Substitutions in a minibinder against a Tumebacillus DUF4178 domain-containing protein

The starting design is a three-helix minibinder of 67 residues that sits against two parts of its target, a DUF4178 domain-containing protein from Tumebacillus. All structures and binding effects here are computed estimates that only experiments could confirm.

Target sequence: MSVFDRIKNIWKANQNEGTQVVQRTLTNLQIGDIVSYDLEDYKVVGITTYRSGGQVKTGYVLSGPKNGYLMVEQKESIRAFLYETLDARLENPEEINHEMIYDDESYFEAARGEATVNVQGASAFNHYDIVYWWMHLSDDGKAMLFEWQSGEIIIRVGGKVKPSEVMILPGSE

Starting design: NAGLENETDEERRERRQKFRAIRFMMNFLEGTVEVSDEDYRKIVAFFDEMSLQQLQFMFYLLEKAFR

Structure prediction before any mutation:
């Protein structure tokens, strides 16, 4: 039996399996799902849920060509930021100035806050603890995200992405 | 082939998303089993007739079957 015949048989055998439709949006990704943006493929290996008052954000730890981090918030529409998590760290919050310079570009503080997090899979954070965060924006719409629980401060660099440009393949794990 | 020159933004996005999905799925298959050139062409043609949602379900099935 050829690989093609095997694939056809798998498809045929499962089309009438009922309504087990695997529907994914950026708000319900699961560990094992594949995410692709700008021809770079990532696997979701961790999920962090941030809660602050009635607001919820979800951060996805992405394994792939870069140390990716996809931050998603549902308001009137889905807002998504795709970051690369840097290897570099800051040592303490006093190093986070109103203006931060990265790769010869200035980023200015646009927001800061705190959230309680729940974590699944890979995470830099302790479950049920508070994460403090700072978001800085450049004039051309790039973003820096600083995150801190204790110890060293995580640095993420990236920008806003259109949800419709993110390809999702649901995994089985 | 009327209307192809006037593809909507949504249609273009779906076409691009399908291309990326099929590329990933073929790389997945080639990483798990040996795929002849003939089977490769047949599988790509089979996937290309699917919608994006069908490709997503097909990948879920393939990952279960080939893991």
């Amino acid at each position: 039996m050829s690989v093609f015949d095997r694939i056809k048989n798998i498809w045929k055998a499962n089309q009438n399996e009922g309504t087990q439709v695997v529907q994914r949006t950026l708000t319900n990704l699961q560990i094992g799902d594949i995410v692709s943006y700008d021809l770079e493929d990532y696997k979701v290996v961790g999920i962090t849920t941030y809660r602050s008052g009635g607001q919820v954000k979800t951060g996805y730890v992405l394994s792939g060509p870069k140390n990716g981090y996809l931050m998603v918030e549902q308001k009137e529409s889905i807002r998504a930021f795709l970051y690369e998590t840097l290897d570099a760290r800051l040592e303490n919050p006093e190093e986070i100035n109103h203006e931060m310079i990265y790769d010869d570009e200035s980023y200015f503080e646009a927001a800061r806050g705190e959230a309680t997090v729940n974590v699944q899979g890979a995470s830099a954070f302790n479950h049920y603890d508070i994460v403090y965060w700072w978001m800085h924006l450049s004039d051309d719409g790039k973003a820096m995200l600083f995150e801190w629980q204790s110890g060293e401060i995580i640095i993420r660099v990236g920008g806003k992405v259109k949800p419709s440009e993110v390809m999702i393949l649901p995994g089985s794990e | 082939n009327a209307g192809l020159e006037n593809e909507t933004d949504e249609e273009r996005r779906e076409r691009r998303q399908k291309f990326r999905a099929i590329r990933f799925m073929m790389n997945f298959l080639e990483g798990t089993v040996e795929v002849s050139d003939e089977d490769y062409r047949k599988i790509v043609a089979f996937f290309d007739e699917m919608s994006l949602q069908q490709l997503q379900f097909m990948f879920y099935l393939l990952e279960k079957a080939f893991r």

The binder's second and third helices hold the target's N-terminal helix around Phe4, Ile7, Ile10 and Trp11. Its first and third helices meet a strand surface bearing Ile34, Asp41, Met167 and Leu169, and the third also follows the target's tail to Ser172. Each candidate makes one substitution in the incumbent, the best binder so far.

With phenylalanine 24 to lysine in the first helix, the binder is predicted to bind worse. The ring lies against the target's Ile34, Asp41 and Leu169. Lysine forms a salt bridge with Asp41 but leaves Ile34, and the pose shifts. The new charge pair apparently cannot replace the hydrophobic cover, and Phe24 stays.

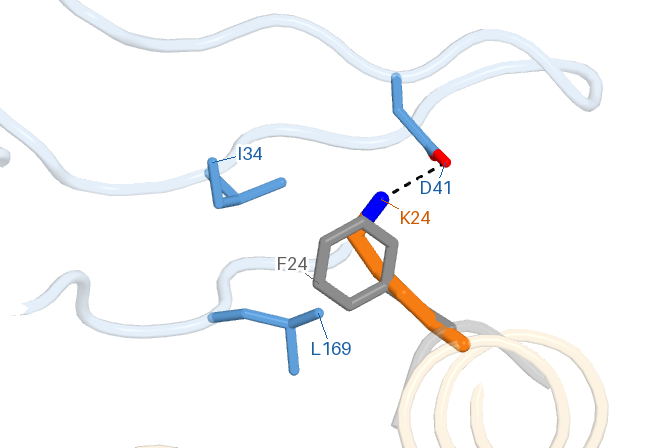
Phenylalanine 24 to lysine beside Ile34, Asp41 and Leu169, with the old side chain gray, the new one orange and target residues blue. Here and below, any dashes link polar atoms that lie close in one sampled model; only those that persist from model to model count as bonds in the text.

Changing phenylalanine 57 to glutamine in the third helix boosts predicted binding. The ring touches the target's Trp11 and Asn14. Glutamine keeps Trp11, reaches Gln20 and Val21, and hydrogen-bonds to the backbone of Thr19 and Val21. A slender, flexible side chain may fit this target loop better. This candidate becomes the incumbent.

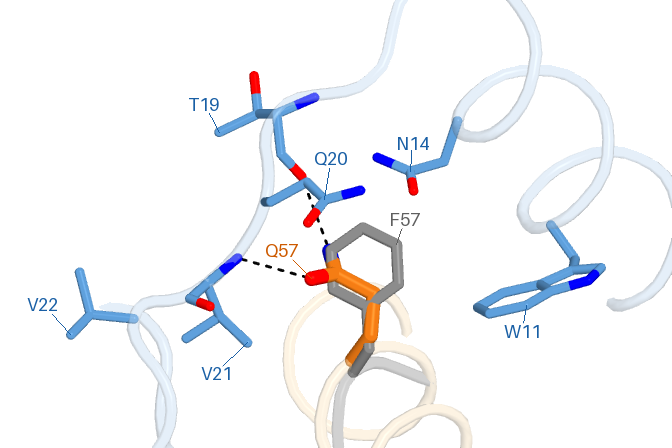
Phenylalanine 57 to glutamine, with the target's Trp11, Asn14 and Thr19 through Val22.

With lysine 42 to glutamate in the second helix, modelled binding is about maintained. Both residues rest against the target's Phe4, which suggests that their carbon stems matter more than their charges. The incumbent keeps Lys42.

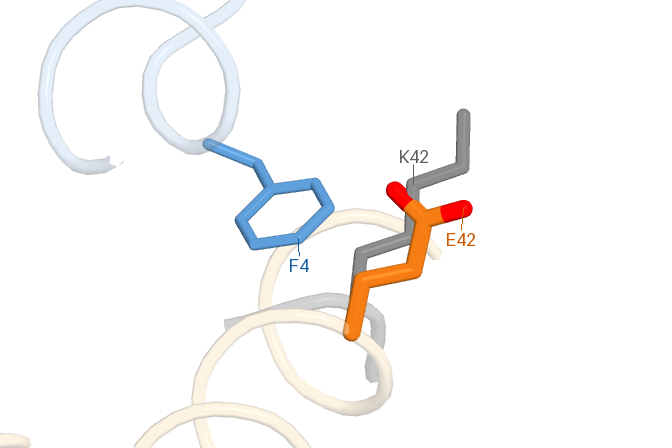
Lysine 42 to glutamate beside the target's Phe4.

In the third helix, leucine 62 to tryptophan reduces predicted binding. Leucine sits against the target's Ile7, whereas tryptophan only grazes Ile10, and the binder's neighbouring Leu61 loses its own contact with Ile10. The indole is probably too bulky for this space, so Leu62 remains.

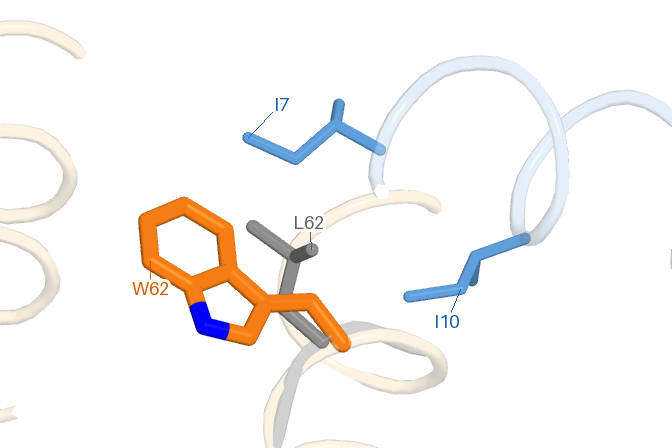
Leucine 62 to tryptophan near the target's Ile7 and Ile10.

The modelled interface after glutamine 17 to phenylalanine, in the first helix, is more stable. Glutamine hydrogen-bonds to the backbone of the target's Ser164 and Val166 and touches Met167. The ring gives up those bonds to lie across Glu165, Val166 and Met167, while the binder's Arg20 moves its hydrogen bonding from Glu165 to Ser36. Broader packing, that rearrangement or both may account for the gain. Phe17 joins Gln57 in the incumbent.

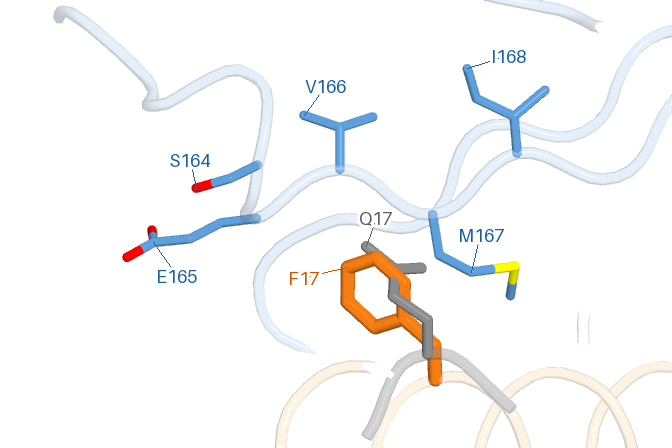
Glutamine 17 to phenylalanine along the target's Ser164 through Ile168.

With phenylalanine 47 to arginine in the second helix, the binder is expected to bind far worse. Phenylalanine contacts the target's Ile7, while arginine finds no lasting partner on the target. A charged group likely suits this hydrophobic cluster poorly, and Phe47 is retained.

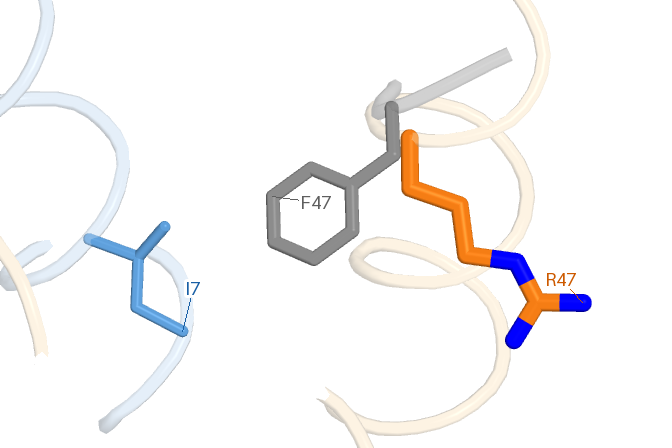
Phenylalanine 47 to arginine near the target's Ile7.

Swapped into the incumbent's second helix, phenylalanine 46 to tryptophan leaves predicted binding essentially unchanged. Either ring spans the target's Phe4, Ile7, Lys8 and Trp11. There seems to be room for the larger aromatic, but it reaches nothing new, and Phe46 stays.

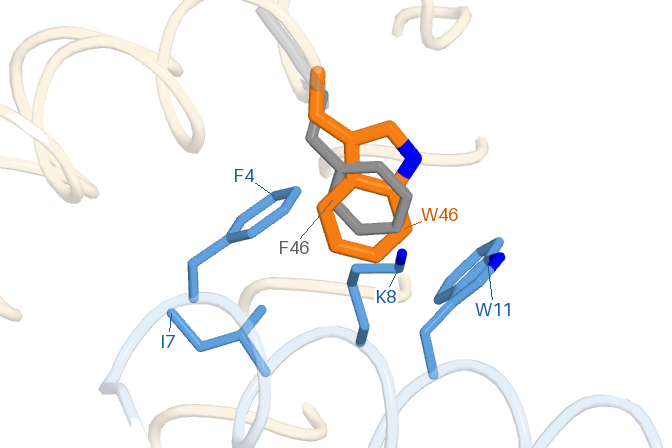
Phenylalanine 46 to tryptophan against the target's Phe4, Ile7, Lys8 and Trp11.

With tyrosine 60 to histidine in the third helix, computed binding is reduced. Tyrosine covers the target's Val21, Gly171 and Ser172. Histidine keeps Val21 and Ser172, touches Pro170, and adds hydrogen bonds involving the backbone of Pro170 and Gly171. The contacts do not explain the loss, though the smaller ring may bury less surface. Tyr60 is kept.

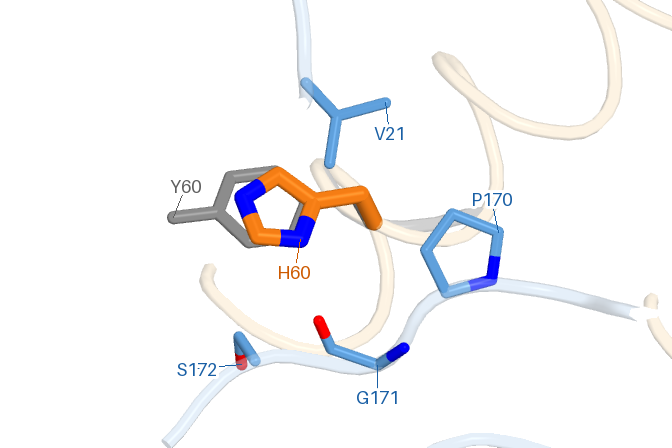
Tyrosine 60 to histidine, with the target's Val21, Pro170, Gly171 and Ser172.

In the loop before the third helix, methionine 50 to aspartate sharply reduces predicted binding. Methionine leans on the target's Trp11. With aspartate, the complex cannot be modelled reliably, so its contacts are unknown. A short, charged side chain is presumably a poor partner for the indole, and Met50 remains.

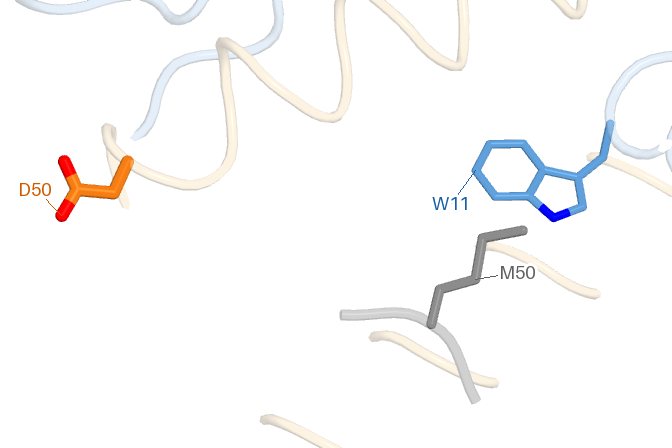
Methionine 50 to aspartate near the target's Trp11, with the variant laid onto the earlier design's pose.

The interface after glutamate 63 to arginine, in the third helix, is predicted to be far less stable. Glutamate hydrogen-bonds to both the side chain and backbone of the target's Ser172. Arginine loses those bonds and, although it lies along the tail and bonds to the Gly171 backbone, brings its positive charge close to the target's Arg24. Repulsion probably adds to the cost, and the substitution is dropped.

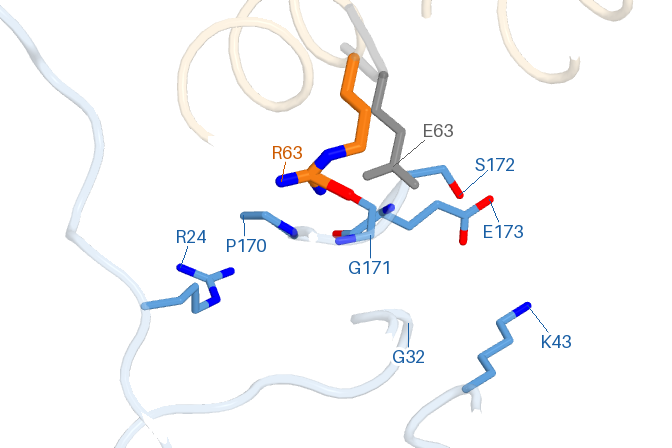
Glutamate 63 to arginine, with the target's Arg24, Lys43 and Pro170 through Glu173.

With phenylalanine 59 to methionine, also in the third helix, the binder is expected to bind much worse. The ring contacts the target's Ile34, Leu169 and Pro170. Methionine makes no persistent contact, the pose moves, and the binder's Phe17 slips off Glu165 and Val166. Hydrophobicity alone seems insufficient where a broad, rigid ring fits. Phe59 stays.

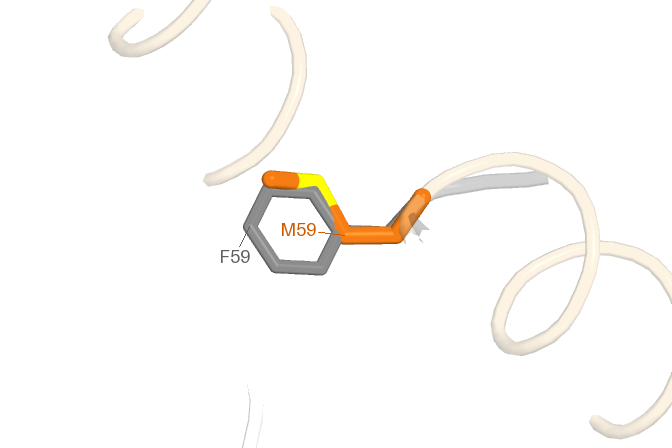
Phenylalanine 59 to methionine, with the old binder laid onto the new pose and no target residue near enough to draw.

Changing glutamate 63 to aspartate boosts predicted binding. Aspartate preserves the negative charge and the hydrogen bonds to the target's Ser172, and now also nestles against that serine. The shorter side chain may hold the tail closer, with less flexibility to lose on binding. Asp63 is carried forward.

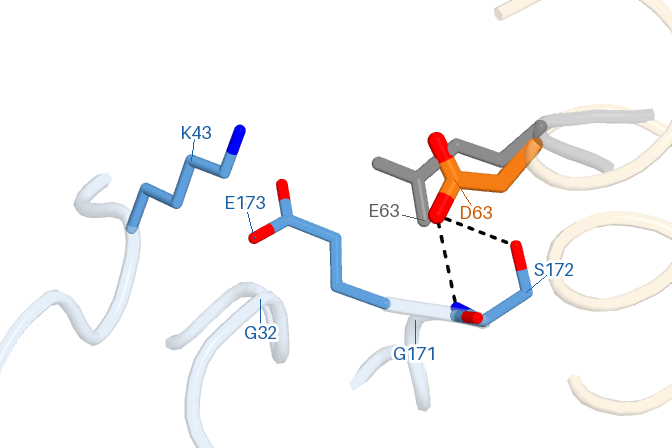
Glutamate 63 to aspartate, with the target's Lys43 and Gly171 through Glu173.

With aspartate 63 to proline, modelled binding is reduced. The hydrogen bonds to the target's Ser172 disappear, leaving only a glancing contact. Proline has no polar side-chain group to replace them and may also distort the helix. The incumbent keeps Asp63.

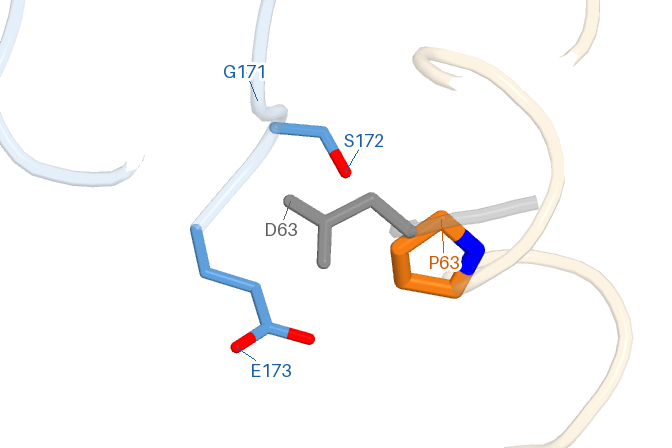
Aspartate 63 to proline beside the target's Gly171, Ser172 and Glu173.

In this binder, phenylalanine 24 to isoleucine makes little difference to predicted binding. Isoleucine meets the same target residues, Ile34, Asp41 and Leu169. Taken with the lysine candidate, this suggests that the position needs hydrophobic bulk but not necessarily a ring. Phe24 is retained.

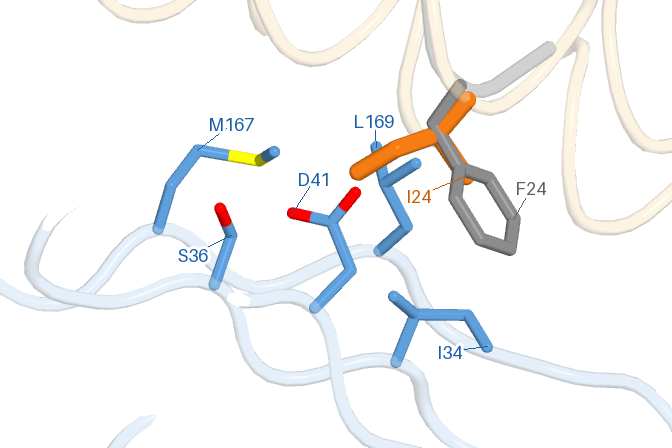
Phenylalanine 24 to isoleucine, with the target's Ile34, Ser36, Asp41, Met167 and Leu169.

The modelled interface after arginine 23 to glutamate, in the first helix, is about as stable as before. In the incumbent, arginine only brushes the target's Leu39, and glutamate has no consistent contact. The position appears too peripheral for its charge to matter much, and Arg23 stays.

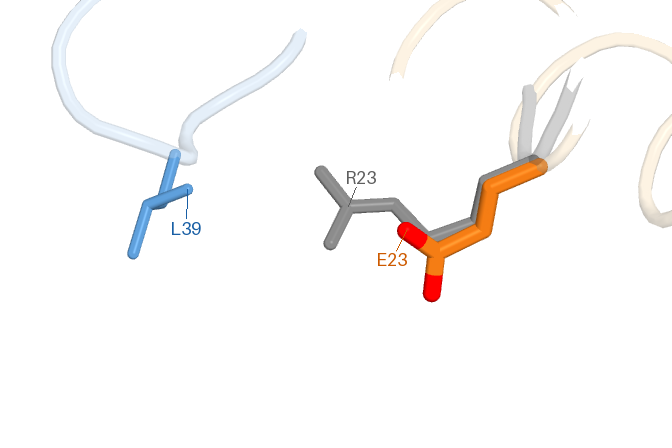
Arginine 23 to glutamate near the target's Leu39.

With glutamine 57 to methionine, the binder is expected to bind about the same. Methionine keeps the target's Trp11 and Val21 but loses Asn14, Gln20 and the hydrogen bond to Val21. That bond therefore looks dispensable, and glutamine's earlier advantage over phenylalanine may owe more to shape and reach. Gln57 remains.

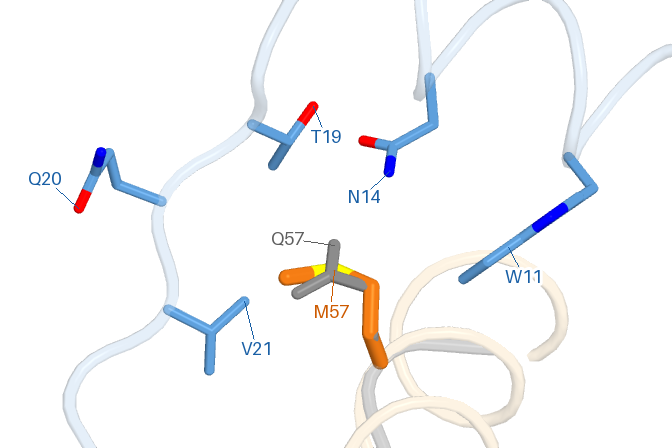
Glutamine 57 to methionine, with the target's Trp11, Asn14, Thr19, Gln20 and Val21.

Swapped into the third helix, lysine 64 to asparagine does not appreciably alter predicted binding. Both residues touch the target's Ser172 and hydrogen-bond to it through their own backbone, which likely explains the tolerance. Lys64 is kept.

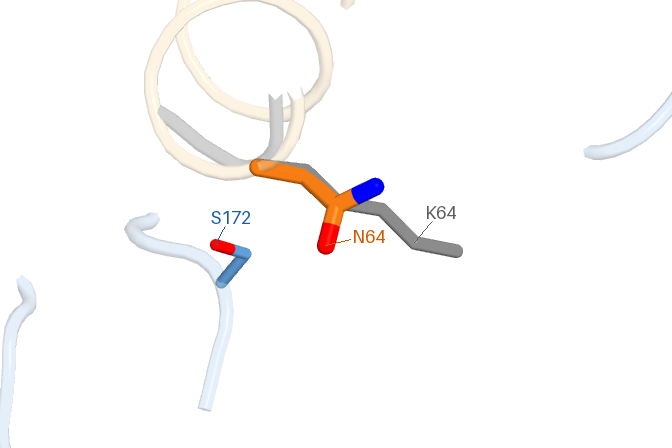
Lysine 64 to asparagine beside the target's Ser172.

The best design overall carries glutamine 17 to phenylalanine, phenylalanine 57 to glutamine and glutamate 63 to aspartate. It is predicted to bind far better than the starting design, and its interface is modelled with confidence.

Final design: NAGLENETDEERRERRFKFRAIRFMMNFLEGTVEVSDEDYRKIVAFFDEMSLQQLQQMFYLLDKAFR

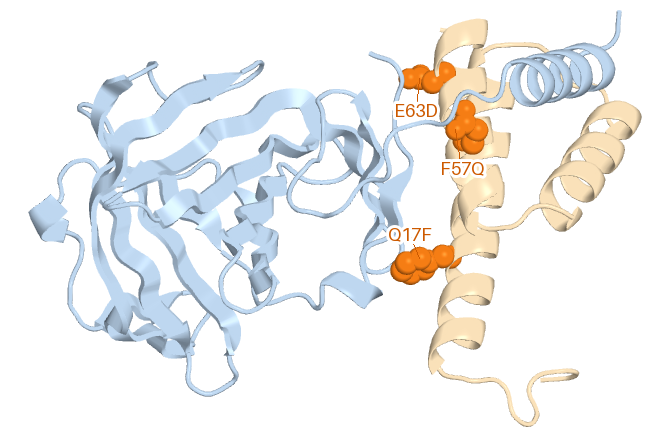
The whole final complex, with the target pale blue, the binder pale orange and the side chains that differ from the start as orange spheres.

Against this target, the predictions favor hydrophobic cover on both main surfaces. Around the target's Ile7 and Trp11, that means an aromatic at binder position 46, phenylalanine at 47, methionine at 50 and leucine at 62. Over the target's Ile34 and Leu169, it means phenylalanine at 59 and phenylalanine or isoleucine at 24, with another phenylalanine at 17 beside Met167. Position 57 does best with a flexible glutamine or methionine reaching the target's Val21. Along the target's tail, tyrosine is preferred at 60, and aspartate at 63 to hydrogen-bond with Ser172. Binder positions 23, 42 and 64 tolerate the polar replacements tried. The predictions argue against charge at 24, 47 or 50, tryptophan at 62, methionine at 59, histidine at 60, and arginine or proline at 63.